Substitutions in a minibinder against MntR

The target is the transcriptional regulator MntR from Spirochaetales.

Target sequence: MTQSLEDYLEMVSFLADEGEVRVTDIAARLDVSKPSVLTALKILEDQSLIKHEHYGLVTLTKTGVARAAEIRERHSLLTNFLHNIVGVSGETAEKDACKMEHLLSDETLKKIKALVKNASVEKSA

Starting binder sequence: NENLSSSQKTDIFVKEFMGKLKKKTKKDIRRLRRKFRRFARIQAKKEGVSHARYAYKEDKRMRNVLKRNFGIKITEEDEEEEEEEEEEEEQ

Backbone model:
């Protein structure tokens, strides 16, 4: 899934936490045209990640919820690592996590996850 | 400025926009929100960061500045009016 499609799926996930999600909400929040949103939603629906319902309503499928959670968890993991282990400020960690998250291999992410987990255990000890 | 945090840029944007208003009408606030969303898209692209996360986080910051600094709370009715207007344009 492309970085752009991940943005759309993630926005749907954010808005779903607030209530019903409409095509117009997505377009407004991302400052993109409605045709662009409809194109992205069609691709996401073809991947069974969302359902585009009548009256502009958009809902996440169970797979869509899981995929959005993975995207959020990847970002959160990298932010945690950069802030709490590397020691940069929270804002720097957030920005750098965004820049890194699409560049790292699954192997690297797994190793980072292990480091974050081990650091949490040592603090508790 | 390039060295300002995203939150600092949001604060400046909102305060400068609000400072130019004689009255703070609902139409003015909707215009602020629309212009801010465009600003947020441009900033996220410049920073090379997630558009969705930047836009969502900084929208919350903007709402907080409006409430804390100007006593303005975006109501559910205000948001519904925006959604309905966008849907009608789609038709």
């Amino acid at each position: 899934m492309t970085q752009s499609l991940e943005d759309y799926l993630e926005m749907v996930s954010f808005l779903a936490d607030e209530g019903e999600v409409r095509v117009t909400d997505i377009a407004a929040r991302l400052d993109v045209s409605k045709p662009s949103v409809l194109t992205a939603l069609k691709i996401l629906e073809d991947q069974s990640l969302i359902k585009h319902e009548h009256y502009g309503l958009v809902t996440l499928t169970k797979t869509g919820v899981a995929r959005a959670a993975e995207i959020r968890e990847r970002h959160s993991l990298l932010t945690n690592f950069l802030h709490n282990i590397v020691g940069v400020s929270g804002e720097t960690a957030e920005k750098d996590a965004c820049k890194m998250e699409h560049l790292l291999s699954d192997e690297t992410l797994k190793k980072i996850k292990a480091l974050v987990k081990n650091a949490s255990v040592e603090k508790s000890a | 400025n390039e060295n300002l945090s995203s939150s600092q840029k949001t604060d400046i944007f909102v305060k400068e926009f609000m400072g130019k208003l004689k009255k703070k009408t609902k139409k003015d606030i909707r215009r602020l929100r629309r212009k801010f969303r465009r600003f947020a898209r441009i900033q996220a692209k410049k920073e090379g960061v997630s558009h969705a996360r930047y836009a969502y986080k900084e929208d919350k910051r903007m709402r907080n500045v409006l409430k804390r600094n100007f006593g303005i709370k975006i109501t559910e009715e205000d948001e519904e009016e925006e959604e309905e207007e966008e849907e009608e344009e789609e038709q």

All structures and binding changes here are computational predictions, not laboratory measurements.

1. The binder substitutions S6N, Y56F and E87M together reduce predicted binding. In the starting design, Y56 rests against target F14 and E18 and hydrogen bonds to E18, while S6 grazes target E91 and E87 touches target T24. The mutant cannot be placed reliably on the target. Phenylalanine lacks the hydroxyl for the E18 bond, a plausible cost, but the substitutions are not separated. The starting design is kept.

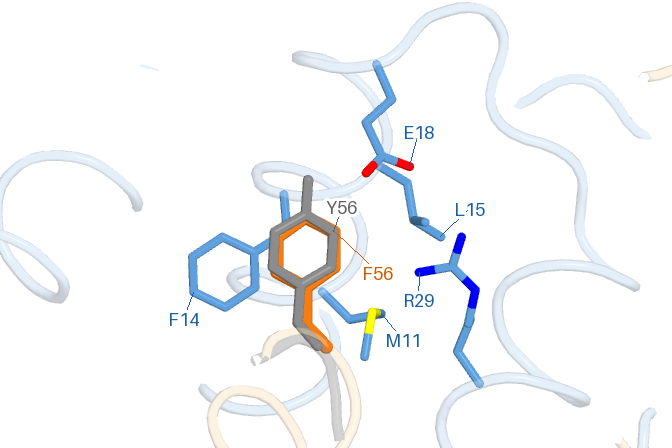
Binder Y56F near target F14 and E18, with the old side chain gray, the new one orange and target residues blue. The close-ups each come from a single predicted structure, whose polar contacts are dashed; the text goes by what most predictions agree on, which may be fewer bonds.

2. R53I is predicted to bind much more weakly and is dropped. Binder R53, on helix 3, forms salt bridges with target E10 and E101, hydrogen bonds to H75 and lies against F14. With isoleucine, no dependable complex emerges. A short, branched hydrocarbon presumably offers neither the reach nor the charge that this acidic site favors.

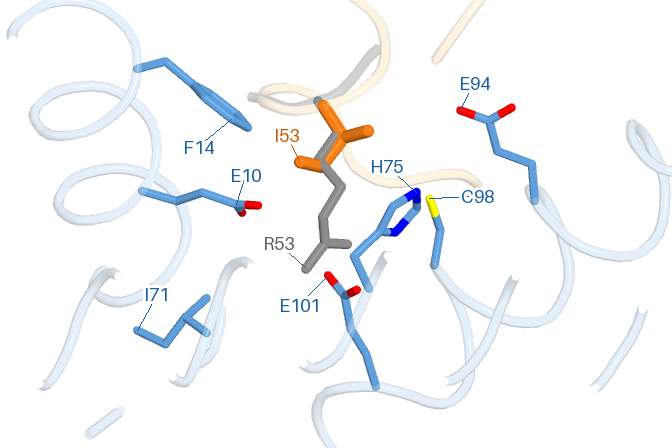
Binder R53I with target E10, F14, H75 and E101.

3. H51N is predicted to bind much more tightly. Binder H51, at the start of helix 3, touches target L30 and hydrogen bonds to its backbone. Asparagine keeps these contacts and adds a hydrogen bond from its own backbone to target D7. The smaller polar side chain may let the helix end settle closer. This mutant becomes the best design so far and the base for further substitutions.

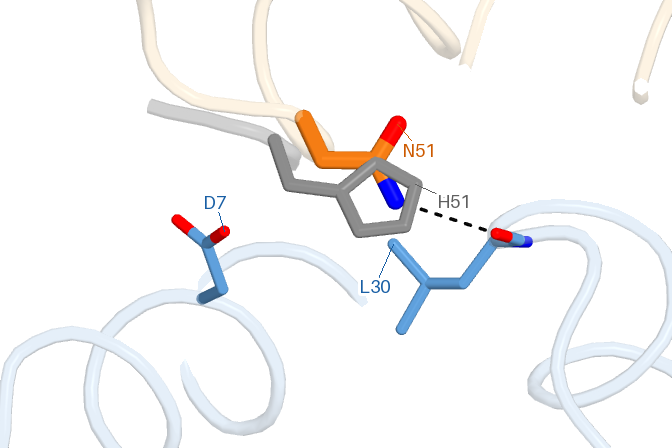
Binder H51N with target D7 and L30.

4. Combining R41Y, R53L and D59S greatly reduces predicted binding, and none is retained. The substitutions remove the charges that pair binder R41 with target D31, binder R53 with target E10 and E101, and binder D59 with target R29. The mutant's placement is uncertain. Lost salt bridges are a likely cause, though their shares are unknown.

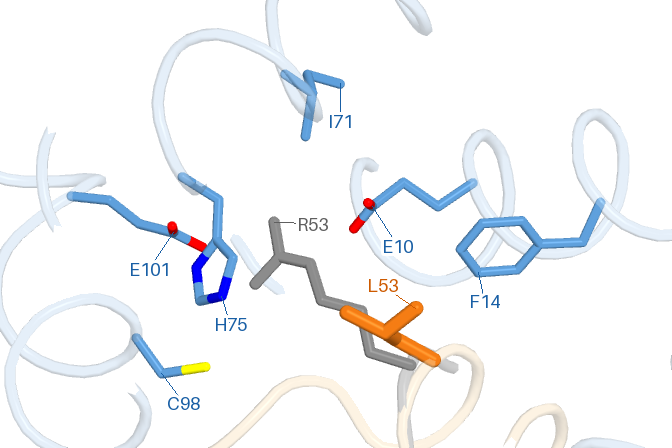
Binder R53L, laid onto the earlier design's pose, with target E10, F14, H75 and E101.

5. N51W is expected to hurt binding badly. Binder N51 links target D7 and the backbone of L30, whereas the tryptophan mutant has no well-defined position on the target. The large indole probably cannot fit where the small amide makes its hydrogen bond. N51 stays.

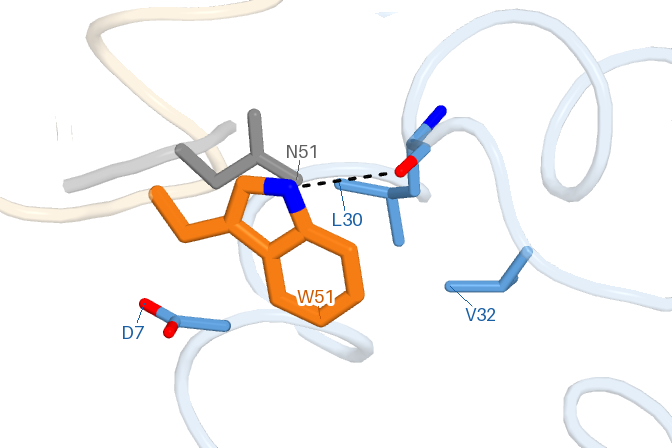
Binder N51W with target D7, L30 and V32.

6. The mutant carrying S5I, E47A and N51Y is predicted to bind far worse and is set aside. In the best design so far, binder S5 only brushes target E91, and binder E47 sits near that same negative charge. New contacts cannot be assigned. Tyrosine crowding the site at target D7 and L30 would fit the N51W result, but it is not tested alone.

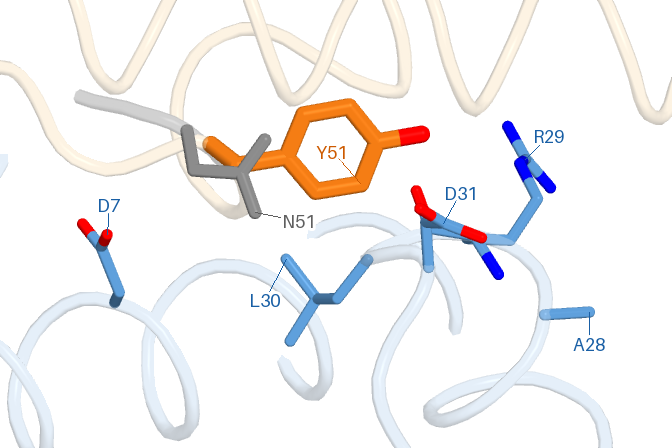
Binder N51Y, laid onto the earlier design's pose, with target D7, R29 and L30.

7. With R53P, predicted binding falls sharply, so arginine remains. The mutant yields no trustworthy bound arrangement. Proline cannot reproduce the interactions with target E10, H75 and E101, and because it lacks a backbone NH it may also distort binder helix 3.

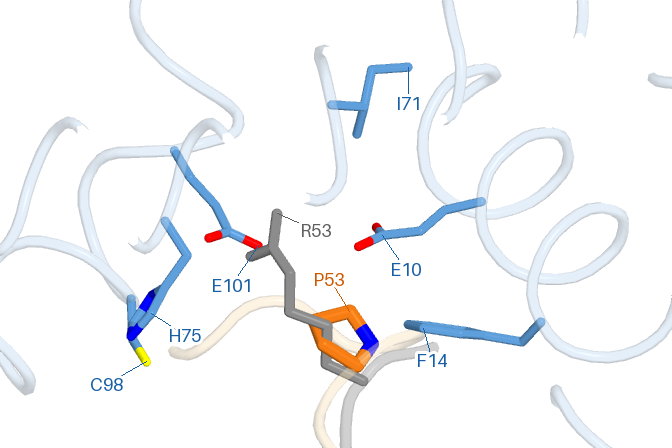
Binder R53P with target E10, F14, H75 and E101.

8. D59P is predicted to bind much more weakly and is discarded. Binder D59, further along helix 3, forms a salt bridge with target R29, and how the proline mutant would dock is unclear. Loss of the charge pair, disruption of the helix or both could be responsible.

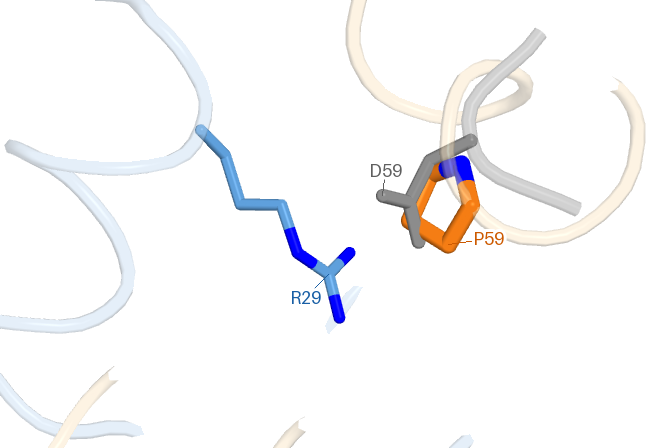
Binder D59P beside target R29.

9. E47D leaves predicted binding essentially unchanged. Binder E47, on helix 2, lies near the like charge of target E91, while the shorter aspartate meets target K95 in a salt bridge. The exchange looks favorable, so the contacts do not explain the lack of gain. E47 is retained.

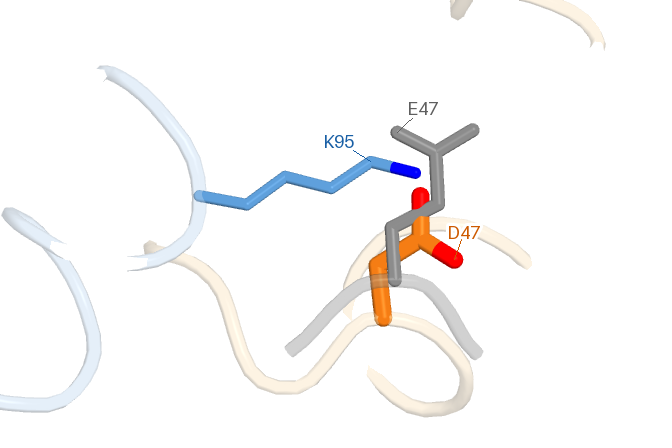
Binder E47D beside target K95.

10. R41I, S50Y and R53W together are expected to hurt binding severely, and none carries forward. Binder R41 on helix 2 holds target D31 by a salt bridge and a hydrogen bond to its backbone, and binder S50, in a loop, hydrogen bonds to target D7. The mutant gives no reliable complex. Bulky, uncharged groups probably suit these polar sites poorly, although losing R53 could be enough by itself.

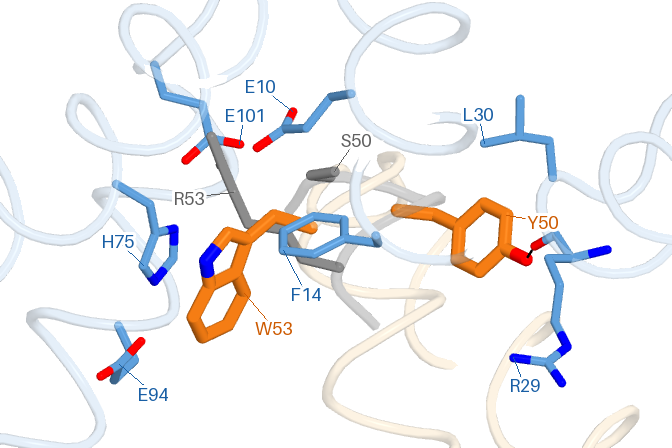
Binder R53W and S50Y with target E10, F14, L30, H75 and E101.

11. Predicted binding is greatly reduced by R53L alone, which is rejected. As with isoleucine, the bound position is unresolved. Leucine could in principle cover target F14, but it cannot pair with E10 or E101. This substitution may therefore account for much of the loss in mutant 4.

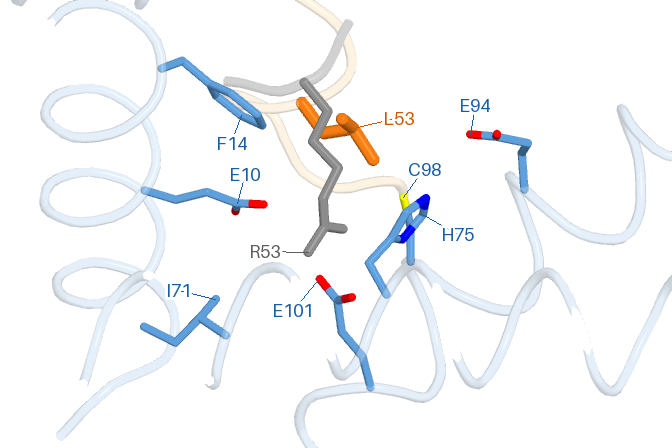
Binder R53L with target E10, F14, H75 and E101.

12. S50N is predicted to bind far worse. Binder S50 hydrogen bonds to target D7, and asparagine reaches both D7 and E10. However, the neighboring binder N51 loses its backbone hydrogen bond to target D7, the contact gained in mutant 3. This suggests that the backbone geometry here matters more than an added side-chain bond. Serine stays.

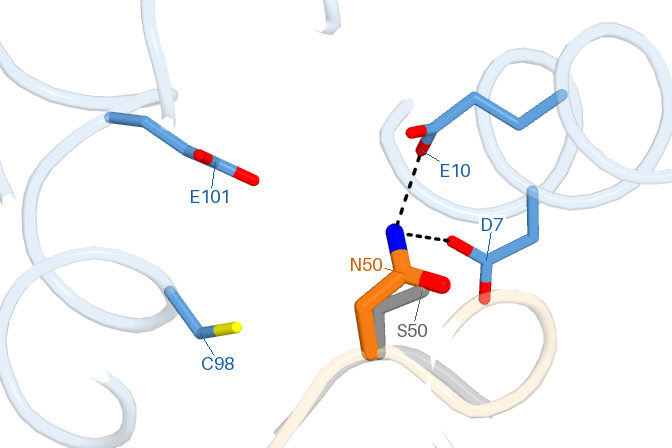
Binder S50N with target D7, E10, C98 and E101.

13. The combination of R37M, R53M and Y56M is predicted to bind much more weakly and is not kept. Binder R37 lies against target A28 and R29. Binder Y56 covers target M11, F14 and E18, hydrogen bonding to E18 and the F14 backbone. The mutant's contacts are too uncertain to read. Methionine probably cannot replace the polar interactions of R53 or Y56, but the individual effects are unresolved.

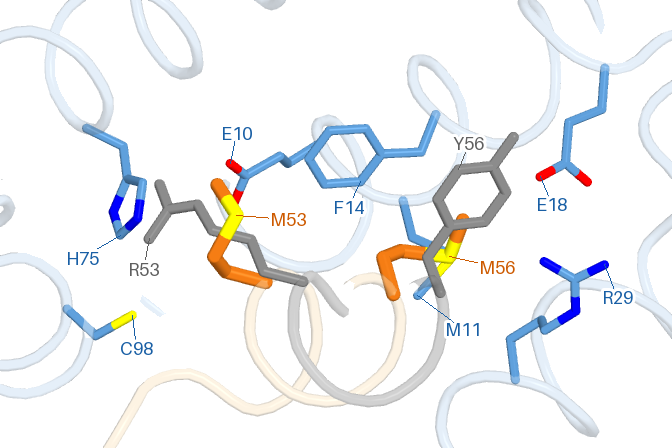
Binder R53M and Y56M with target E10, M11, F14, E18 and H75.

14. With R41N, N51R and Y56L, predicted binding drops steeply, leaving the best design so far as it is. The original binder residues hydrogen bond to target D31, L30 and E18, respectively, and no clear docking arrangement survives their replacement. Arginine may be too long for position 51, and leucine lacks tyrosine's ring and hydroxyl, but no single cause is isolated.

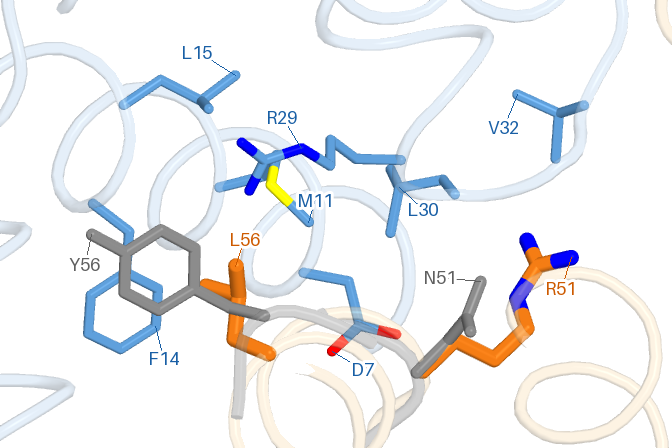
Binder Y56L and N51R with target D7, M11, F14 and L30.

15. R53N is expected to hurt binding greatly and is dropped. The mutant cannot be positioned with any certainty. Asparagine can hydrogen bond, but it is neutral and probably too short to span target E10, H75 and E101. Polarity alone appears insufficient here.

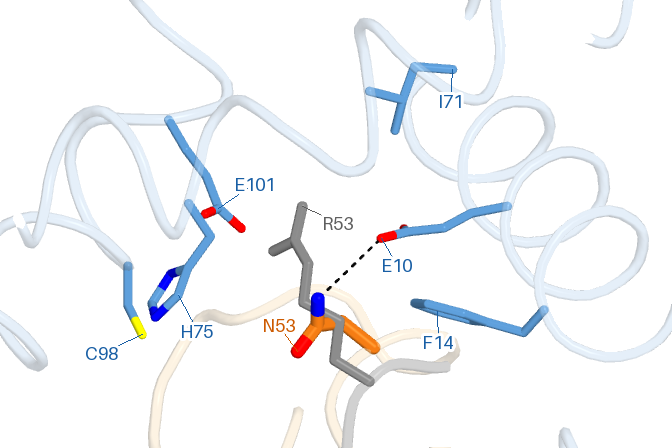
Binder R53N with target E10, F14, H75 and E101.

16. The L4Y, S5D and A52G mutant is predicted to bind far worse and is discarded. Binder L4 and S5 only skim target E91, while binder A52 nestles against target D7 and M11. No credible interface is modelled for the mutant. Glycine removes the contacting methyl group and may loosen helix 3, and the new aspartate might repel target E91. Neither explanation is tested separately.

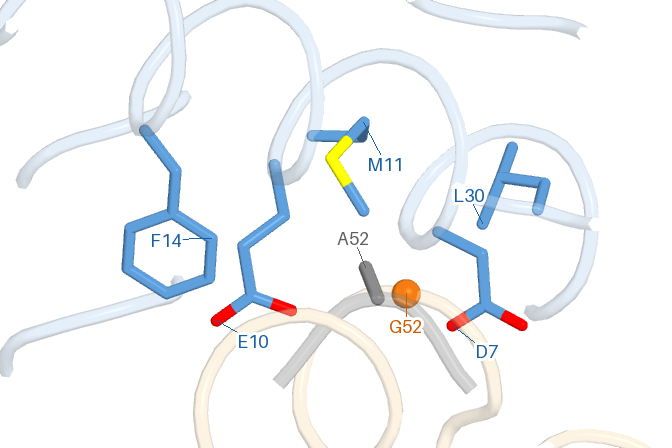
Binder A52G with target D7, E10, M11 and F14.

17. E76K, E83A and E86A, all on binder helix 4, improve predicted binding. Binder E76 has no stable target contact, whereas K76 forms a salt bridge with target D25. Binder A83 sits against target T24, which E83 only grazes, and position 86 makes no lasting contact either way. Binder R37 loses its contact with target A28. Less negative charge may ease this acidic helix toward target D25, but the gain belongs to the set. This mutant is now the best design so far.

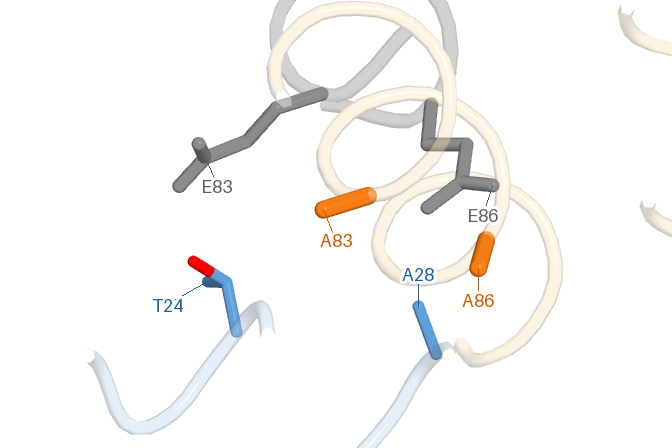
Binder E83A and E86A with target T24 and A28, the old binder laid onto the new pose.

18. Adding V49M, A52G and D59R greatly reduces predicted binding, so none is adopted. Binder V49, in the loop before helix 3, rests against target K95 and C98. The mutant's binding mode is undetermined. Methionine may crowd that site, while arginine replaces the partner of target R29 with a like charge. A52G is shared with mutant 16, which casts suspicion on it without isolating it.

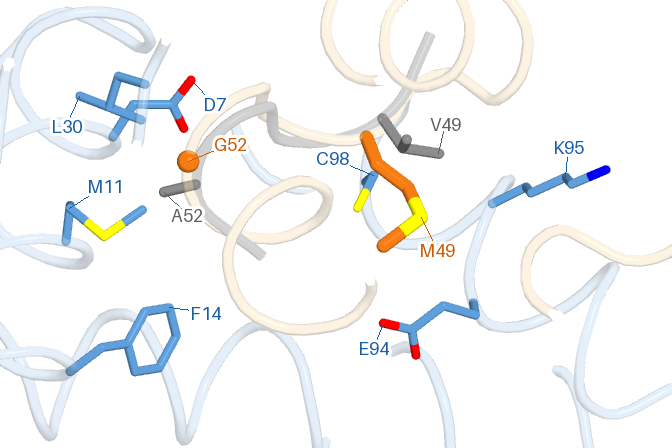
Binder A52G and V49M, laid onto the earlier design's pose, with target D7, M11, K95 and C98.

19. With F17E, R33L and R63K, the binder is predicted to bind more tightly, and all three are kept. Binder positions 17 and 33, on helices 1 and 2, have no persistent target contact before or after. Binder K63 gives up the salt bridge that R63 makes with target E18 and stays near the like charge of target R29. Binder Y56 also loses its hydrogen bond to the target F14 backbone. The contacts do not explain this improvement.

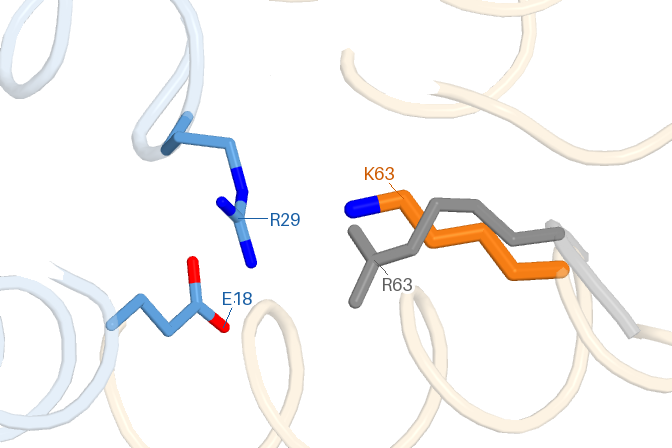
Binder R63K with target E18 and R29.

The best design overall is mutant 19, which carries F17E, R33L, H51N, R63K, E76K, E83A and E86A. It is predicted to bind far better than the starting design, with a confidently modelled interface.

Final binder sequence: NENLSSSQKTDIFVKEEMGKLKKKTKKDIRRLLRKFRRFARIQAKKEGVSNARYAYKEDKRMKNVLKRNFGIKITKEDEEEEAEEAEEEEQ

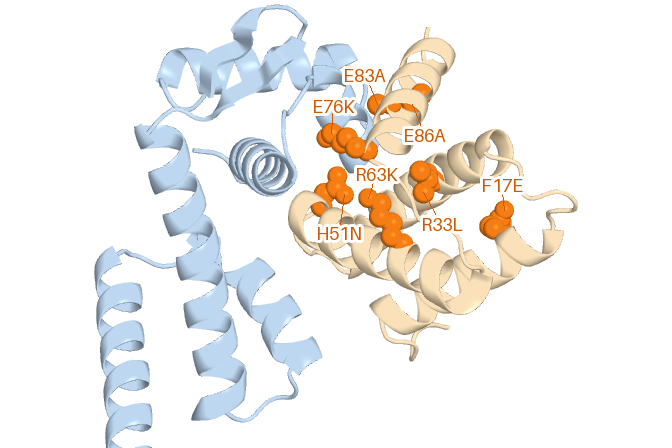
The whole final complex, with the target pale blue, the binder pale orange and side chains that differ from the start as orange spheres.

For MntR, the predictions favor an interface centered on binder helix 3 and the loop before it. Position 53 calls for arginine, which reaches past target F14 to E10, H75 and E101. Isoleucine, leucine, proline and asparagine each greatly weaken predicted binding there. Small polar residues suit positions 50 and 51: serine at 50 for target D7, and asparagine at 51 for the target L30 backbone, with its own backbone bonded to D7. Asparagine at 50 and bulky side chains at 51 are best avoided, as is proline at 59, where aspartate pairs with target R29.

Support for other binder positions comes only from combined substitutions. It favors keeping V49 against target K95 and C98, A52 against target D7 and M11, Y56 at target F14 and E18, and R41 at target D31. Binder position 47 accepts either glutamate or aspartate. A less acidic helix 4 near target T24 and D25 is also expected to help, although the salt bridge from binder K76 is not among the final design's contacts.